The target was the FeS cluster biogenesis domain-containing protein from Weissella.

Target sequence: MYIELDDYAMNRLMNNFDPKTQVVLLAAEDGISPYNDPLDITMETSFTINIVNSDAPYQRWFDMPVETNAGTWYIKATSKSLLADKMQLRKKNNFGGLALDSVEQGGLVESVAIKDATSVDIAAYDANQNGPEIH

Starting nanobody binder, numbered sequentially along its chain: DVQLVESGGGLVQAGGSLRLSCAASGFTIRDAQTYWGRQAPGKGREWVSFIIKNSGSTAYASSVKGRFTISRDNAKNTLYLQMNNLKPEDTALYYCAKGGGEDDPDDISWGQGTQVTVSS

Folding the sequences together gives this model.
Amino acid sequence: MYIELDDYAMNRLMNNFDPKTQVVLLAAEDGISPYNDPLDITMETSFTINIVNSDAPYQRWFDMPVETNAGTWYIKATSKSLLADKMQLRKKNNFGGLALDSVEQGGLVESVAIKDATSVDIAAYDANQNGPEIH
Amino acid sequence: DVQLVESGGGLVQAGGSLRLSCAASGFTIRDAQTYWGRQAPGKGREWVSFIIKNSGSTAYASSVKGRFTISRDNAKNTLYLQMNNLKPEDTALYYCAKGGGEDDPDDISWGQGTQVTVSS
Repeated sequence: MYIELDDYAMNRLMNNFDPKTQVVLLAAEDGISPYNDPLDITMETSFTINIVNSDAPYQRWFDMPVETNAGTWYIKATSKSLLADKMQLRKKNNFGGLALDSVEQGGLVESVAIKDATSVDIAAYDANQNGPEIH
Repeated sequence: DVQLVESGGGLVQAGGSLRLSCAASGFTIRDAQTYWGRQAPGKGREWVSFIIKNSGSTAYASSVKGRFTISRDNAKNTLYLQMNNLKPEDTALYYCAKGGGEDDPDDISWGQGTQVTVSS
């Protein structure tokens, strides 16, 4: 799998991203990890670009690498079927924004947001997910 | 008032080297995302190398990684691209750009470009 960022997308990413100390996660907004929003009021499948610290335990959920011209990104393995082998991240329209396309099949995600996820509270997420087990 | 003026292009044989310069005015180069892009004849524009305003970290397109080096001289307010082991496919109009900031990420400024031609 490969994602080609155009210069607009690269500029948007690099305003908040340092590849020396941070990692990029491409996350479906499905509530399965601490790095994605649990609420999708549009009822559509959505993706976000989440910036996390390189020492964060993102590998617990994001274990599948995706190569890009901005370095290696990570996805949840379950997201693979929602994506394509060759993709482009580009300026959505003249007003800005980002869209993710399949090179061969056209649009995949009409709008992709970049999100700072460096302060996400893993302990709070784990407490909410690991409540008392009922036997 | 943002101006970017590229220089240092020319004709060079394959395997040769060139150093491009980009004189910036109207902003402090240290405080901005800056990058080099290029446009080959009949092709779309592509980015070549970025320098990140915050850390000064650099990024390179895979086609130039290991051959090109971006740098800046804050005292001269100038961006540089050292190009080594040049190949015919590097032939393009090279331009520098001031990327948009957090407050206005769409506000990207480009220079007019300098031609690099690599003969086989």

All structures and binding effects described here came from computation rather than measurement.

## Step 1: F50→L and E102→S

Our model estimated that F50→L with E102→S greatly diminished binding, so the starting design remained the baseline. F50, in the binder's CDR2 loop, had rested against M10 and N11 on a target helix, while E102 in CDR3 only grazed target N15 and N16. The variant could not be placed confidently on the target. Leucine is hydrophobic but lacks phenylalanine's broad, flat face and may have covered the helix less well, although the effects of the two changes could not be separated.

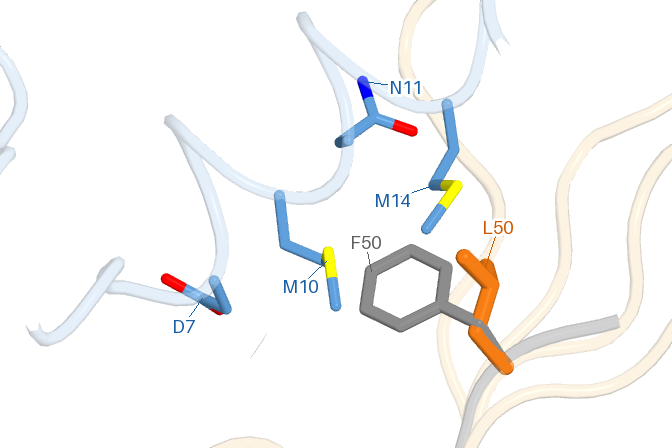
F50→L overlaid on the baseline pose, with the old side chain in gray, the new one in orange, and target D7, M10, N11 and M14 in blue. Only one of the repeated predictions is pictured each time, with dashes for its possible hydrogen bonds; the text goes by what most predictions agree on, which may be fewer bonds.

## Step 2: S55→R

The sequence containing S55→R was predicted to bind the target more loosely and was set aside. S55 in CDR2 had formed a hydrogen bond with target D18. Arginine can pair with aspartate, but no reliable pose emerged to show such a pairing. Its long side chain was probably a poor fit for a distance that a short serine already spanned.

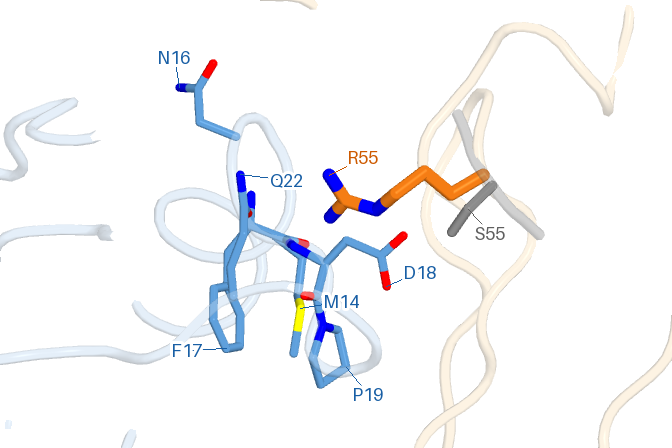
S55→R overlaid on the baseline pose, near target F17, D18 and P19.

## Step 3: I52→S and D106→G

Modeling suggested that, with I52→S and D106→G, the binder lost much of its affinity, and neither change was kept. I52 in CDR2 had lain against target M14, D18 and P19, and D106 in CDR3 had hydrogen-bonded to target Y8. The new contacts were uncertain. Serine offers little nonpolar surface and glycine has no side chain to accept a hydrogen bond, so either change could have contributed.

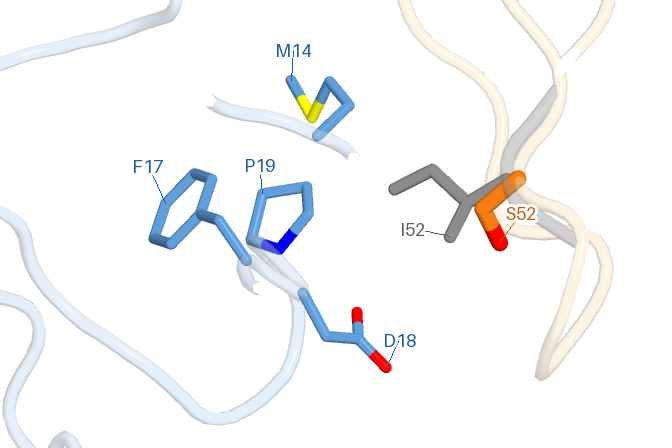
I52→S overlaid on the baseline pose, beside target M14, F17, D18 and P19.

## Step 4: S57→Y and G100→H

Our model estimated that S57→Y with G100→H sharply reduced binding, leaving the baseline as it was. S57 in CDR2 had hydrogen-bonded to target D18, and the backbone of G100 in CDR3 to target N11 and N15. Small residues allow this kind of close approach. A bulky ring at either position may have held the binder away, though the variant's structure was too uncertain to confirm it.

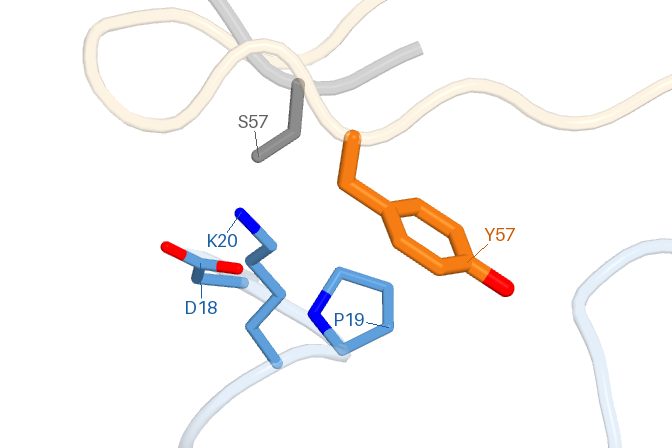
S57→Y with target D18, P19 and K20.

## Step 5: G99→N and G100→S

The sequence containing G99→N and G100→S was predicted to bind far more loosely and was dropped. In the baseline's CDR3, G99 only brushed target N11, while the G100 backbone bonded to target N11 and N15. No dependable pose was found for the variant. Glycine permits backbone angles that other residues resist, so even modest side chains here may have disturbed the shape of the loop.

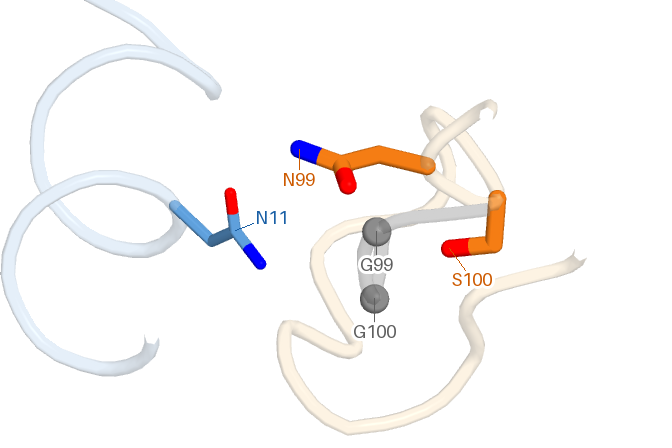
G99→N and G100→S with target N11.

## Step 6: D106→V

Modeling suggested that, upon D106→V, the binder lost affinity, so aspartate stayed. Valine's side chain cannot make the hydrogen bond that linked this CDR3 position to target Y8. Losing a polar partner was a plausible cause, but the model could not establish where the valine sat.

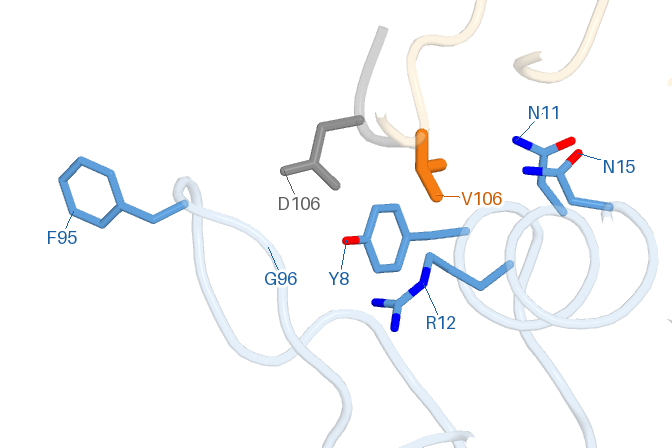
D106→V among target Y8, N11, R12 and F95.

## Step 7: D106→Y

Our model estimated that D106→Y greatly weakened binding, and it too was discarded. Tyrosine's hydroxyl could in principle have replaced aspartate as a partner for target Y8, but the variant gave no trustworthy complex. Its large, rigid ring may have been hard to accommodate, or may have held the hydroxyl in an unhelpful place.

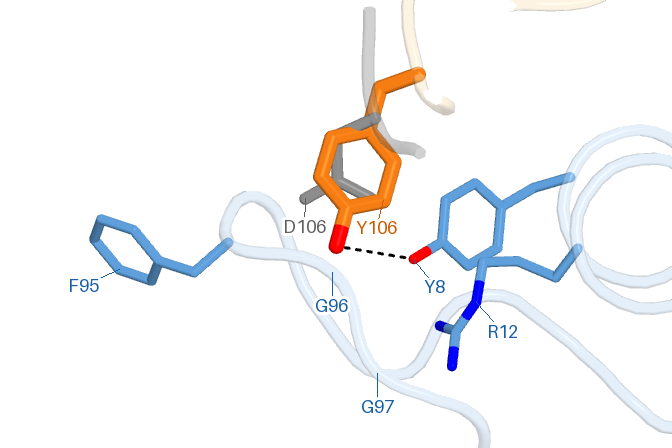
D106→Y with target Y8, R12, F95, G96 and G97.

## Step 8: D106→Q

The sequence containing D106→Q was predicted to bind the target more tightly and became the new baseline. Where aspartate had hydrogen-bonded to target Y8, glutamine leaned against that residue and formed a hydrogen bond with the backbone of F95 in a target loop.

Glutamine is one carbon longer than aspartate, is uncharged, and can donate hydrogen bonds as well as accept them. That combination of reach and polarity probably suited the site better than nonpolar valine or bulky tyrosine had. Several unfavorable substitutions had therefore been no proof that the original residue was the best choice.

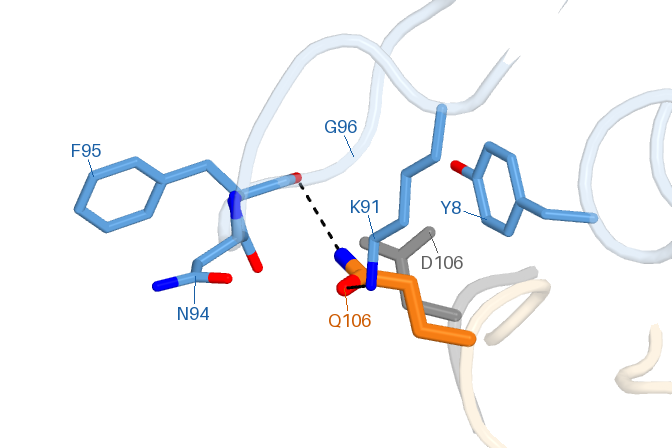
D106→Q with target Y8, K91, N94, F95 and G96.

## Step 9: F50→M and G99→Q

Modeling suggested that F50→M with G99→Q cost the binder much of its affinity, so the Q106 baseline stood. F50 had covered target M10 and N11, and G99 had made only glancing contact with target N11. The variant's binding arrangement was unresolved. Flexible methionine may have been a poor substitute for the ring, or glutamine may have crowded CDR3, but neither change was tested alone.

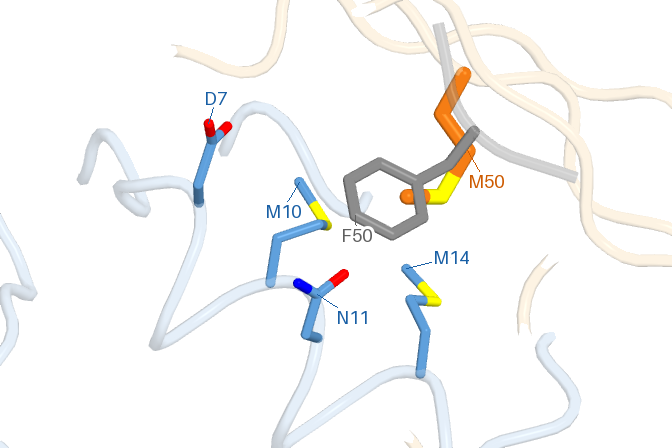
F50→M with target D7, M10, N11 and M14.

## Step 10: S57→V

Our model estimated that S57→V severely diminished binding, and serine was retained. In the baseline, S57 hydrogen-bonded to target D18 and sat against target P19 and K20. Valine's contacts could not be assigned with confidence. It has no hydroxyl and is bulkier than serine, which suggested that this target loop favored a small polar partner, in keeping with the result for the earlier pair containing S57→Y.

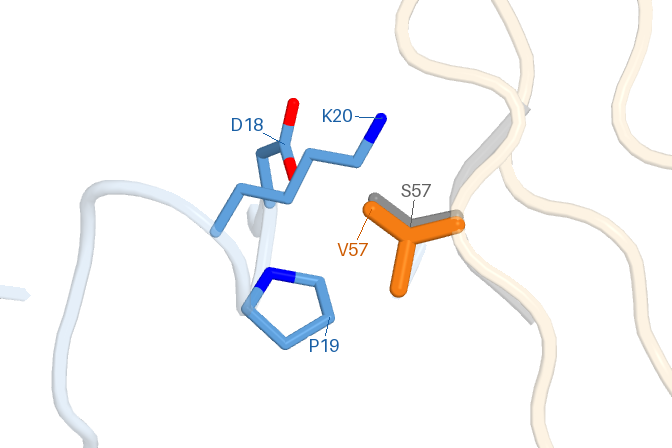
S57→V overlaid on the baseline pose, beside target D18, P19 and K20.

## Step 11: P105→Q

The sequence containing P105→Q was predicted to bind much more loosely and was not carried forward. P105 in CDR3 had pressed against target R12, with its backbone hydrogen-bonded to target N11. Glutamine made no consistent contact with the target.

The interface also shifted elsewhere. The backbone of binder G101 gained a hydrogen bond to target N15, and binder D104 gained a hydrogen bond to target Y8 and a salt bridge with target R12. Meanwhile, binder Y35 lost its hydrogen bond to target D7, and binder Q106 its bond to the target F95 backbone. Proline's rigidity may have held CDR3 in a useful shape, whose loss the new contacts did not offset.

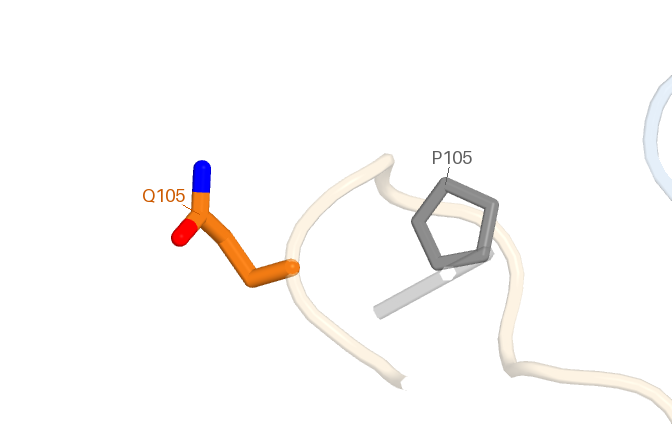
P105→Q with the old binder overlaid on the new pose and no target residue near enough to be drawn.

## Step 12: K53→I

Modeling suggested that, upon K53→I, the binder suffered a large loss of affinity, so lysine stayed. K53 in CDR2 had only skimmed target N15, and the variant could not be positioned reliably. The contacts did not explain a loss of this size.

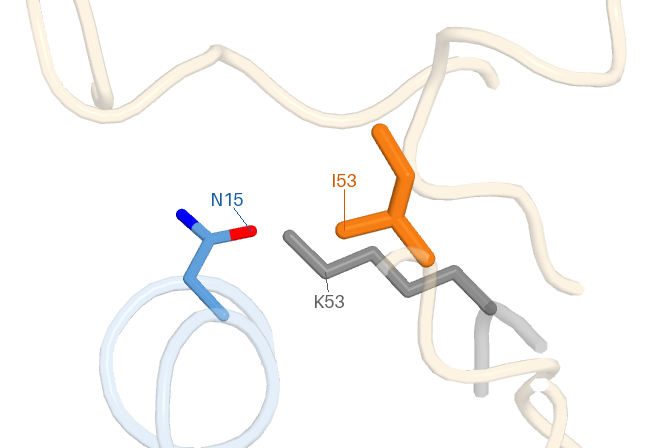
K53→I with target N15.

## Step 13: F50→H and P105→H

Our model estimated that F50→H with P105→H strongly reduced binding, and the baseline was unchanged. F50 had contacted target M10 and N11, and P105 target N11 and R12, but no convincing pose was obtained with the histidines. Histidine keeps a ring at position 50, though a smaller, more polar one that may suit a neighboring methionine less well. Replacing P105 had already been costly once, so the loss could not be assigned to position 50 alone.

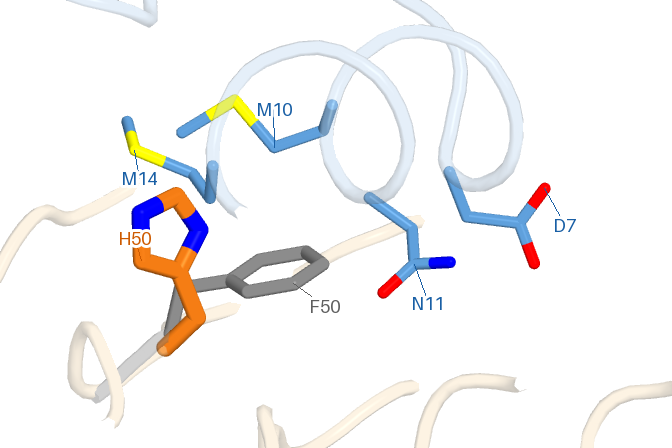
F50→H overlaid on the baseline pose, with target D7, M10, N11 and M14.

## Step 14: Q106→R

The sequence containing Q106→R was predicted to bind far less tightly, so glutamine was kept. Q106 had lain against target Y8 and bonded to the target F95 backbone, whereas arginine's placement was uncertain. Arginine also donates hydrogen bonds, but its extra length and positive charge may have been unwelcome near target K91. Taken together, the substitutions here pointed to a neutral, polar side chain of moderate size.

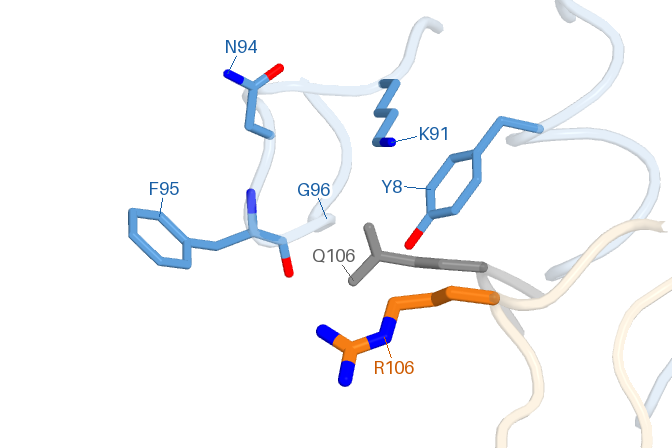
Q106→R overlaid on the baseline pose, with target Y8, K91, N94, F95 and G96.

## Step 15: Q33→V and A59→I

Modeling suggested that, with Q33→V and A59→I, the binder gained a great deal of affinity, and both changes entered the baseline. In CDR1, valine gave up the hydrogen bond from Q33 to the backbone of target M14 but still nestled against target M14 and N15. In CDR2, A59 had scarcely reached target M10, whereas isoleucine fitted against target M10, M14 and A70. Binder F50 also gained contact with target M14, and binder E102 formed a hydrogen bond with target N16.

Fuller hydrophobic coverage of the target's M10 and M14 was a likely reason for the gain, since methionine favors nonpolar neighbors. Because the changes came together, neither could be credited alone.

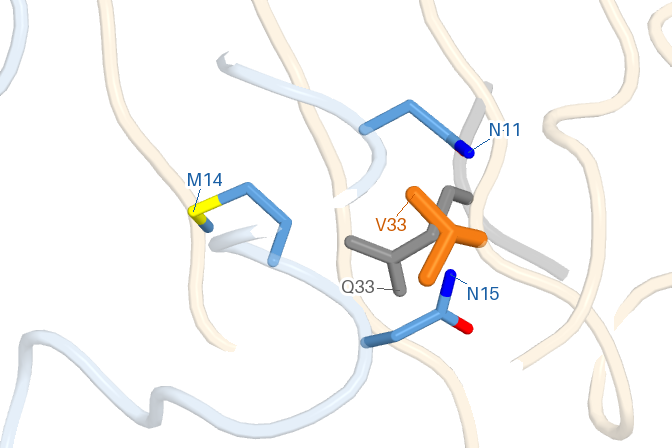
Q33→V with target N11, M14 and N15.

## Step 16: Y35→H

Our model estimated that Y35→H left binding about the same, and the baseline kept tyrosine. Y35 in CDR1 had rested on target D7 and hydrogen-bonded to it, while the shorter histidine only lightly touched target D7 and N11. Binder I108 gained contact with target N11, but binder G100 lost its backbone bonds to target N11 and N15, and binder E102 no longer lay against target N15. The contacts did not readily explain why these losses cost so little.

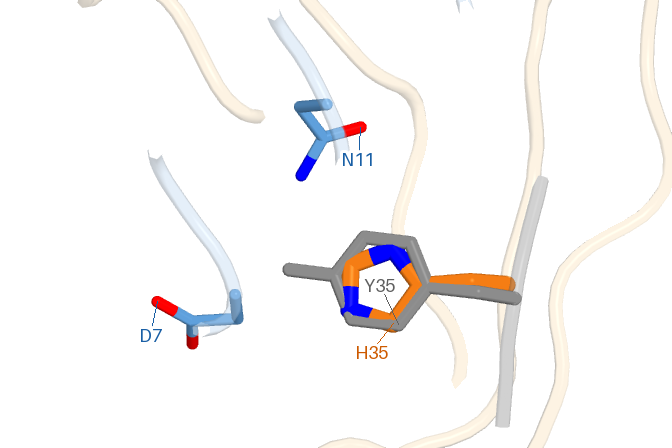
Y35→H with target D7 and N11.

## The resulting design

The best design overall came from step 15 and carried Q33→V, A59→I and D106→Q. It was predicted to bind far more strongly than the starting nanobody, and its interface was modeled with confidence.

Final sequence: DVQLVESGGGLVQAGGSLRLSCAASGFTIRDAVTYWGRQAPGKGREWVSFIIKNSGSTIYASSVKGRFTISRDNAKNTLYLQMNNLKPEDTALYYCAKGGGEDDPQDISWGQGTQVTVSS

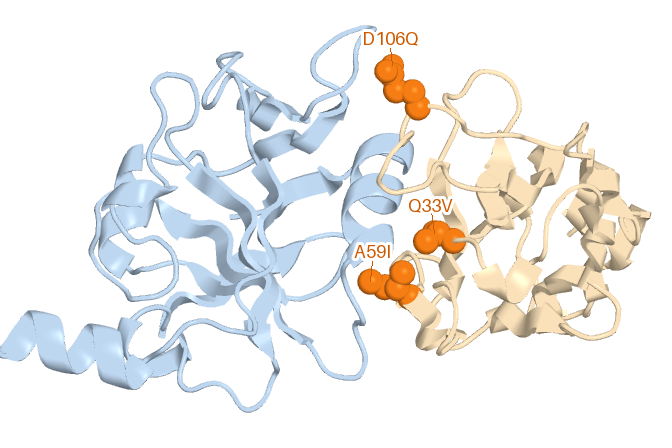
The whole final complex, with the target in pale blue, the binder in pale orange, and the side chains from Q33→V, A59→I and D106→Q as orange spheres.

## What the predictions favored

The predictions favored a hydrophobic surface over target M10 and M14, built from branched side chains at binder V33, I52 and I59 and an aromatic ring at F50. Framework W47, which was never varied, also covered target M10 and hydrogen-bonded to the backbone of target L5.

Around that patch, they favored polar groups of suitable reach: short serines at binder positions 55 and 57 for target D18, and glutamine at 106, which in the final design lay against target K91, F95 and G96 and bonded to the F95 backbone. In CDR3, G100 offered its backbone to target N11 and N15, E102 bonded to target N16, and P105 rested on target R12. Binder position 35, facing target D7, accepted either tyrosine or histidine.

Single changes argued against arginine at binder position 55, valine at 57, isoleucine at 53, glutamine at 105, and valine, tyrosine or arginine at 106. The predictions also favored leaving binder F50, I52, G99 and G100 intact, though that advice was less certain because those residues were only ever changed in pairs.